Designing a minibinder for a Micromonospora CU044_5270 family protein

The target is a CU044_5270 family protein from Micromonospora.

Target sequence: MSASPQPDLATAAARHGSLAVTRLVYPQPARHALRNLAATIATSPCDTASGRYDLIRYQQWRSESSPGEPETLQEVVRWNTGDLSGAQLATRHPPGPAPMTKHWWDPGQIPSDIPVNPILDPRQPFVIIDRLRHDNDRDYTAADAVQAIAELVSWHNARRDERATVLTTLAQYDQLVFYPRVSDRAGRVGVAIAATDSDDSQRRVLVVDPVTGDVLAYETARPDEIGAWRPTSYLLVMGRTRVDARWWEQPGPPPPARLHPQRARIDLSLFATPCLPMPEGDSR

Starting binder: MEKKIRREIREGFRNRPGLYKEAKPFLKELAEKYGVPFEEVVSIFYRLQLRGPNDFHEKLDVEELLED

This is the structural model for those sequences.
């Protein structure tokens, strides 16, 4: 079968206590740990793909924010390339009016401030966050940097040298805290890089693969009444690769047909990418 | 000008959890405050939602915002 069983909200809710943000232990200063990691990361299996489009798959969960505002879980498949064309499929749980929302961009239609082809110059690490955020008037915080990297990886298929640059950029933020062993929502083992917003309203955590430097997850939490961190969202990177075609551009049997994005069949198995560590208990 | 609008949008939705139910009036207030077309404020909001993980509770359909 080409598709995994759909996750449900009860399963997501049952796993909230397994999020890295709730089990951060053995805090360390981040600077040396991140510089060492950046110097030692290896090529990822995700780095070997070729194709016209970057393709990124991620899962995004948001907790119930108030009575009557239910939690949501969304699975996203996203294509993009340097000419600012791309596409996006999103499946929401609970479902909206349609089981899957479809979006596509002709060349030039992805907004130019989206980081599909960022300039990540390792010689200028202090300006990288400014280029990614370009919505701050000054003084980016460590929390801003963590969020900017999460935004980056939701759009950009980072090569090894770019992942190293991200780590050395993060190392410039003295307020970051490094945690040497965590597990993300999928049970993948990583390291965590955490910061708290300047008003203490939210903690932001990146989970990173300690071998490849891949960002595996981004998590947020707020303090509850007794000071424990209550999870509020996660982004879980399921895979990244490159492909030659969006869903309506797949080659089909003869004769050739001009396919429209709204009408073309979607076969997500053509975009599966198991190059990141597999979540426990998930089979394909 | 756009930077200030982006910041107010992020801060508004972060600080007011139910604001997305009242998003259209809020965005209209920002358009009036900064003297820009409502469509421009909606475009800025769309790009913020599109960028990735953010503090917005739920992604809003920008076409529905413009219809009313």
């Amino acid at each position: 079968m080409s598709a995994s069983p759909q996750p449900d909200l009860a399963t997501a809710a049952a796993r909230h206590g397994s999020l890295a943000v709730t089990r951060l232990v053995y805090p360390q200063p981040a600077r040396h740990a991140l510089r060492n990691l950046a110097a030692t990361i290896a090529t990822s299996p995700c780095d070997t793909a070729s194709g016209r489009y970057d393709l990124i798959r991620y899962q995004q969960w948001r907790s119930e924010s108030s009575p009557g505002e239910p939690e949501t879980l969304q699975e996203v498949v996203r294509w993009n390339t340097g000419d600012l064309s791309g596409a996006q499929l999103a499946t929401r749980h609970p479902p909206g009016p349609a089981p899957m929302t479809k979006h596509w961009w002709d060349p030039g239609q992805i907004p130019s401030d989206i980081p599909v082809n960022p300039i990540l110059d390792p010689r200028q690490p202090f300006v990288i966050i400014d280029r990614l955020r370009h919505d701050n008037d000054r003084d980016y915080t460590a929390a801003d940097a963590v969020q900017a990297i999460a935004e980056l990886v939701s759009w950009h298929n980072a090569r090894r040298d770019e992942r190293a640059t991200v780590l050395t950029t993060l190392a410039q933020y003295d307020q970051l805290v490094f945690y040497p062993r965590v597990s993300d929502r999928a049970g993948r083992v990583g390291v965590a890089i955490a910061a708290t917003d300047s008003d203490d309203s939210q903690r932001r955590v990146l989970v990173v693969d300690p071998v490849t430097g891949d960002v595996l997850a981004y998590e947020t939490a707020r303090p509850d009444e007794i000071g424990a961190w209550r999870p509020t969202s996660y982004l879980l990177v399921m895979g990244r690769t490159r492909v030659d075609a969006r869903w309506w551009e797949q080659p089909g049997p003869p004769p050739p047909a001009r396919l429209h994005p709204q009408r073309a069949r979607i076969d997500l198995s053509l975009f599966a990418t198991p190059c990141l560590p597999m979540p426990e208990g998930d089979s394909r | 000008m756009e930077k200030k609008i982006r910041r107010e949008i992020r801060e508004g939705f972060r600080n007011r959890p139910g604001l997305y139910k009242e998003a259209k009036p809020f965005l209209k207030e920002l358009a009036e405050k900064y003297g820009v077309p409502f469509e421009e404020v909606v475009s800025i909001f769309y790009r913020l939602q599109l960028r990735g993980p953010n503090d917005f509770h739920e992604k809003l359909d920008v076409e529905e915002l413009l219809e009313d």

Every structure and binding outcome here is a computed prediction, not a measurement.

1. Problem: What do R10W, P17H and L50V do together? The binder's Arg10 forms salt bridges with target Asp135 and Glu151, Pro17 grazes target Glu69, and Leu50 packs against target Trp105, Pro111, Ile114 and Trp155. Solution: The variant is predicted to bind far more weakly, with no reliable pose. Losing the charge or shortening the hydrophobic side chain could each be responsible.

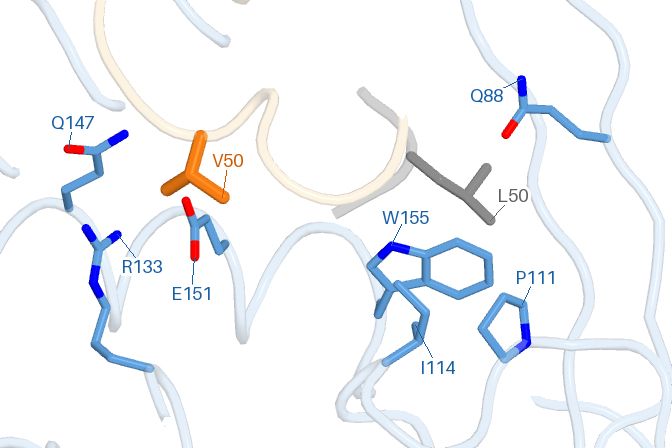
L50V overlaid on the earlier pose near target Pro111, Ile114 and Trp155, with the old side chain gray, the new one orange and target residues blue. These views use one predicted model apiece and draw its polar contacts as dashes; the discussion ignores those that don't recur across predictions.

2. Problem: How does the starting design respond to P17Y, Y20F and D55N? Binder Pro17 brushes target Glu69, Tyr20 packs against that same glutamate, and Asp55 lightly touches target Arg62. Solution: Predicted affinity is lower, and the placement becomes uncertain. These modest contacts do not explain the decline.

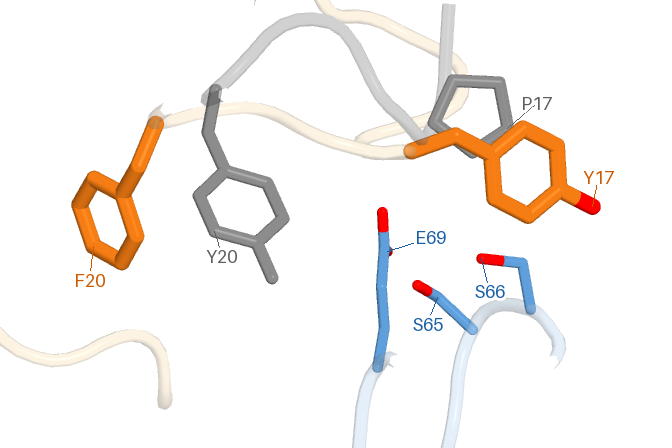
P17Y and Y20F overlaid on the earlier pose near target Ser65, Ser66 and Glu69.

3. Problem: What happens with Y46N alone? Tyr46, in the binder's third helix, hydrogen-bonds to target Trp105. Solution: The modelled interaction gets much weaker, and no dependable pose emerges. Asparagine may be too short to reach a partner that this starting arrangement relies on.

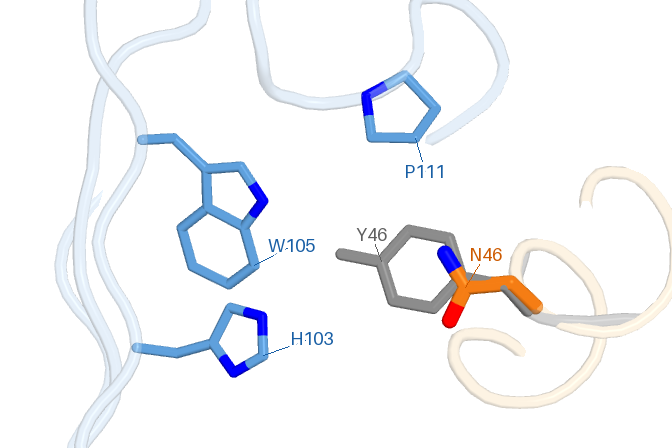
Y46N overlaid on the earlier pose near target His103, Trp105 and Pro111.

4. Problem: What follows from R6A, R14F and K59P? In the binder's first helix, Arg6 hydrogen-bonds to the backbone of target His134 and packs against His134 and Asp135, while Arg14 skims target Asp197 and Arg222. Binder Lys59 has no lasting contact. Solution: The trio underperforms badly in silico and cannot be placed reliably. Removing Arg6's hydrogen bond is one plausible cause, though proline could also distort the loop.

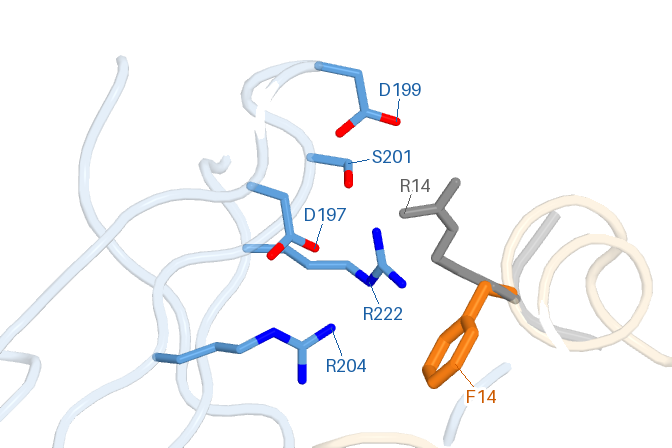
R14F overlaid on the earlier pose near target Asp197, Arg204 and Arg222.

5. Problem: What about Y46F, which keeps the binder's ring but removes the hydroxyl that can bond to target Trp105? Solution: It is predicted to bind more weakly, again without a trustworthy pose. The loss is smaller than with asparagine, suggesting that both ring and hydroxyl help in the starting design.

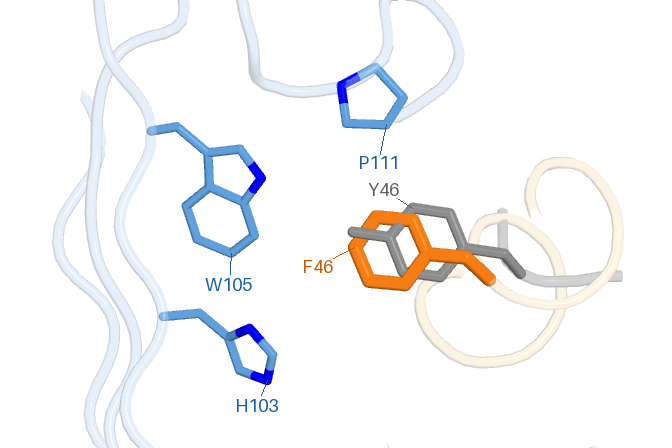
Y46F beside target His103, Trp105 and Pro111.

6. Problem: How do Y20R, G52S and N54M fare? Binder Tyr20 rests against target Glu69. In the loop after the third helix, Gly52 grazes target Glu151 and Ser154, and Asn54 makes a backbone hydrogen bond to target Arg62. Solution: Predicted affinity is much higher, and this becomes the running best. Ser52 hydrogen-bonds to target Glu151, Met54 packs against target Tyr218 and Leu235, and Arg20 only brushes Glu69. A new polar bond beside hydrophobic packing probably helps, although no substitution is tested alone.

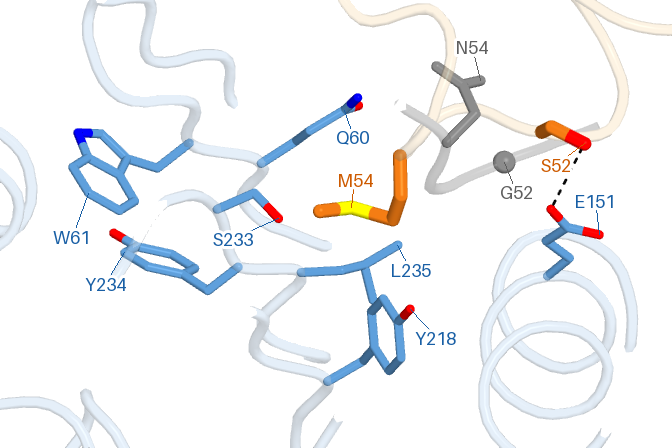
N54M and G52S among target Glu151, Tyr218 and Leu235.

7. Problem: What does the charge reversal R10E do? Binder Arg10 pairs with target Asp135 and Glu151 but lies near the positive Arg133. Solution: The modelled interaction gets weaker than in the running best. Glu10 forms a salt bridge with target Arg133, which apparently cannot make up for losing the acidic partners.

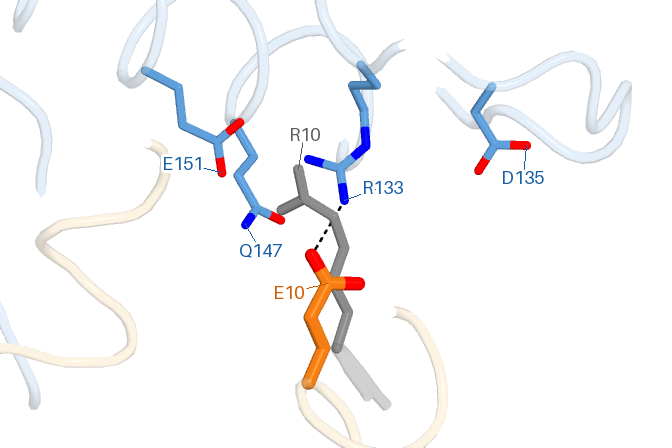
R10E among target Arg133, Asp135 and Glu151.

8. Problem: What if the first helix takes R6Y, R7Y and R10Y? Binder Arg6 bonds to the target's His134 backbone, Arg7 skims target Asp135 through Asp137, and Arg10 holds its salt bridges. Solution: The variant is predicted to bind much more weakly than the running best. Tyr6 packs against target Leu132 and Arg133, Tyr7 makes only glancing contact, and Tyr10 hydrogen-bonds to target Arg133 and Gln147. Neutral rings seem a poor trade for positive charges near these carboxylates.

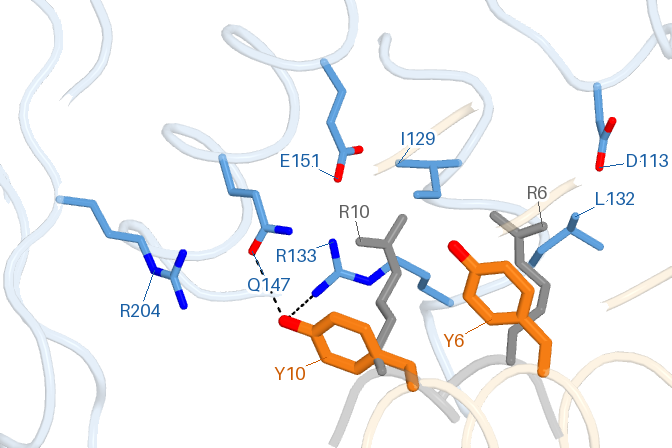
R10Y and R6Y near target Leu132, Arg133, Gln147 and Glu151.

9. Problem: What comes of R10K, Y46E and L60I? Binder Arg10 bridges target Asp135 and Glu151, Tyr46 now only grazes target Trp105 and Pro111, and Leu60 has no steady partner. Solution: The combination outperforms the running best in silico, and all three substitutions carry forward. Lys10 keeps the salt bridges, while Glu46 and Ile60 make no persistent contact. Elsewhere, binder Arg14 and Met54 gain contacts with target Gln147. The source of the gain is unclear, but Tyr46 may have become dispensable once its hydrogen bond faded.

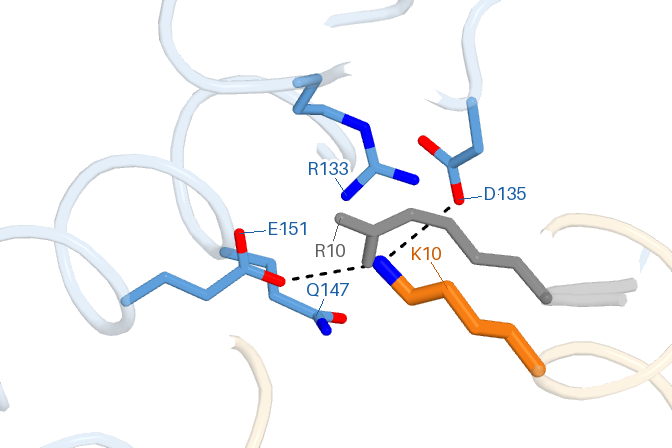
R10K beside target Arg133, Asp135 and Glu151.

10. Problem: How do R6G, K10L and R47L affect the design? Binder Arg6 bonds to the target's His134 backbone, Lys10 pairs with target Asp135 and Glu151, and Arg47 lies against target Pro111. Solution: Predicted affinity falls far below that of the running best, and no convincing pose remains. Lost polar contacts are a likely cause, and glycine may also loosen the first helix.

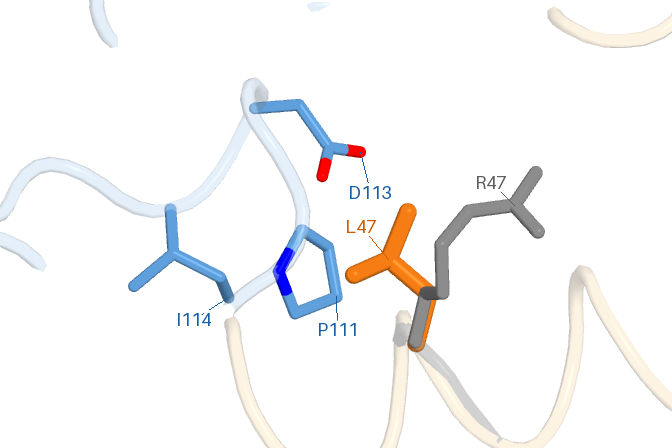
R47L overlaid on the earlier pose near target Pro111, Asp113 and Ile114.

11. Problem: What does H57F change? His57, in the binder's last loop, packs against target Arg62. Solution: The modelled interaction becomes far weaker than in the running best. Phe57 spreads across target Gln60 to Arg62 and Thr72 to Gln74, but binder Lys10, Arg14 and Asn15 lose their links to target Glu151, Gln147 and Arg222, respectively. Accommodating the ring may shift the binder at the expense of its first helix.

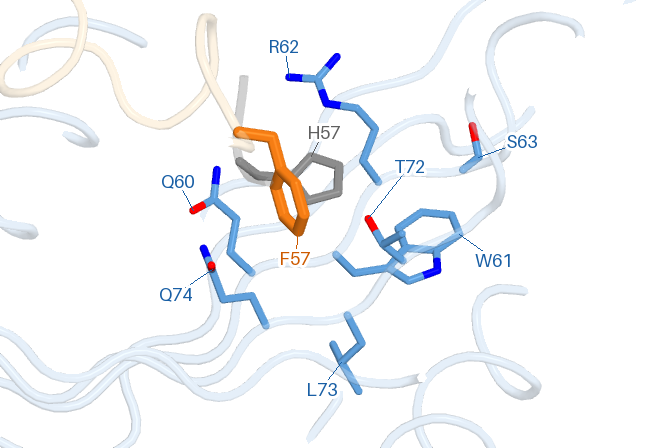
H57F among target Gln60, Arg62, Thr72 and Gln74.

12. Problem: And K59F, further along that loop, where binder Lys59 just reaches target Gln74? Solution: This variant is predicted to bind more tightly and becomes the running best. Phe59 makes a backbone hydrogen bond to target Gln74. Binder Pro17 and Gly18 engage target Ser66, and Arg20 bonds to the target's Pro70 backbone, though Lys10 loses its bridge to Glu151. The ring may help indirectly, by settling the loop against the target's strand.

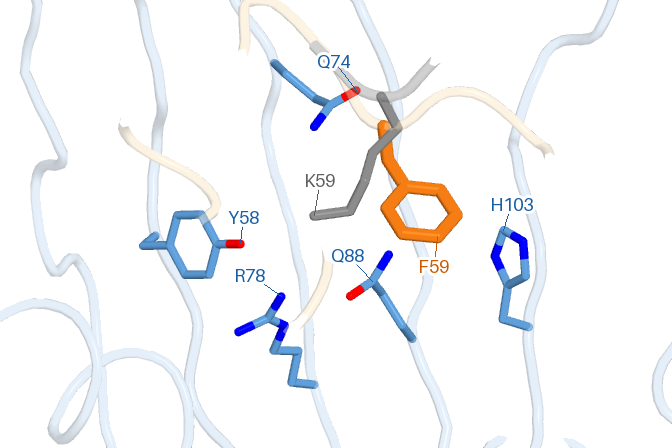
K59F near target Tyr58, Gln74 and Arg78.

13. Problem: What is the effect of R14T, L48I and R51E? Binder Arg14 hydrogen-bonds to target Gln147, and Leu48 brushes target His134. Binder Arg51 forms a salt bridge with target Glu151 and bonds to the backbones of Asp113 and Leu132. Solution: The set underperforms the running best by a wide margin in silico, with no credible pose. Glu51 is the leading suspect, since it cannot donate those hydrogen bonds and would repel Glu151, but it is not tested alone.

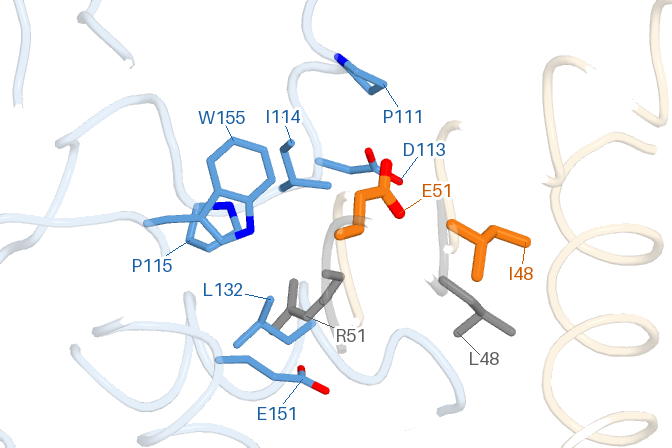
R51E and L48I overlaid on the earlier pose near target Asp113, Leu132 and Glu151.

14. Problem: How does S52F fare, given that binder Ser52 both packs against and hydrogen-bonds to target Glu151? Solution: Predicted affinity is far lower than for the running best. Phe52 still touches Glu151 but loses the hydrogen bond, and binder Gly18 and Arg47 let go of target Ser66 and Asp113, respectively. This position appears to suit a small hydrogen-bond donor.

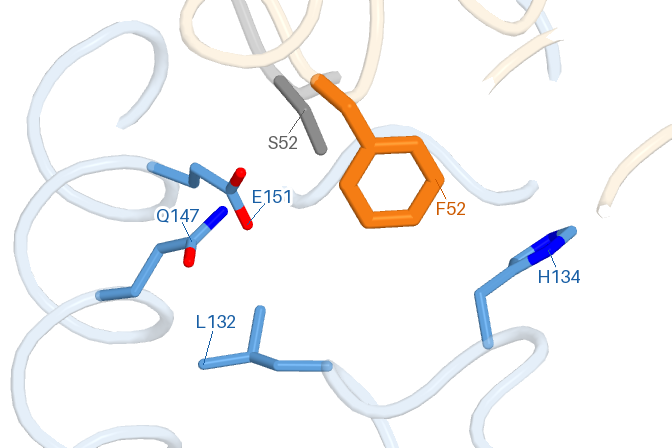
S52F near target His134, Gln147 and Glu151.

15. Problem: What does R7E do, at a first-helix position with no lasting target contact? Solution: Predicted affinity is essentially unchanged, so the running best stays. Glu7 sits near the like-charged target Asp135, while binder Lys3 gains packing against Asp135 and Asp137. These effects may cancel, or the position may simply be peripheral.

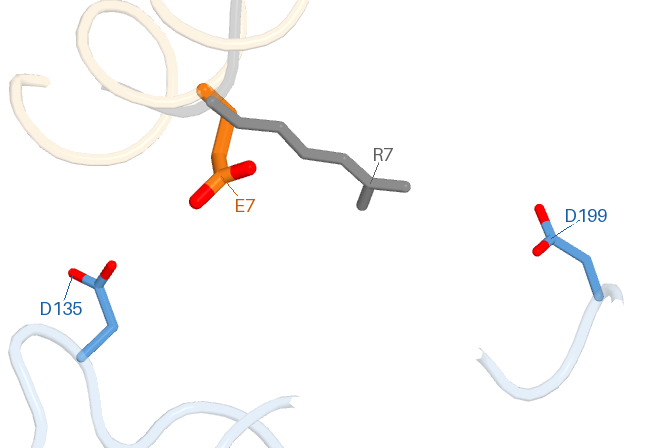
R7E near target Asp135 and Asp199.

The best design overall comes from trial 12 and carries R10K, Y20R, Y46E, G52S, N54M, K59F and L60I. It is predicted to bind far more tightly than the start, with a confidently modelled interface.

Final binder: MEKKIRREIKEGFRNRPGLRKEAKPFLKELAEKYGVPFEEVVSIFERLQLRSPMDFHEFIDVEELLED

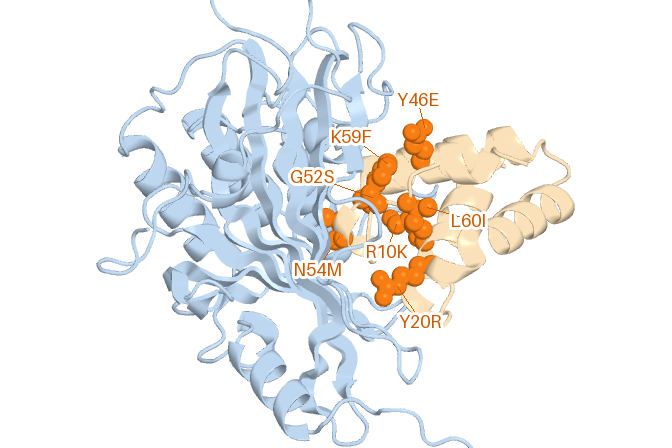
The final complex, with the target pale blue, the binder pale orange and side chains that differ from the start as orange spheres.

For this target, the predictions favor positive side chains at binder positions 6, 10, 47 and 51, facing the target's His134 backbone, Asp135, Asp113 and Glu151, respectively. They also favor hydrophobic packing from binder Leu50 against target Trp105 and Trp155, and from Met54 against target Tyr218. Much of this evidence comes from grouped substitutions, so individual contributions remain uncertain.

Single substitutions speak more clearly. In the binder's last loop, which makes backbone hydrogen bonds to target Gln60, Arg62 and Gln74, the predictions favor a small, polar serine at 52, histidine at 57 and phenylalanine at 59. They argue against phenylalanine at 52 or 57, a negative charge at 10, and replacing Tyr46 while it still bonds to target Trp105.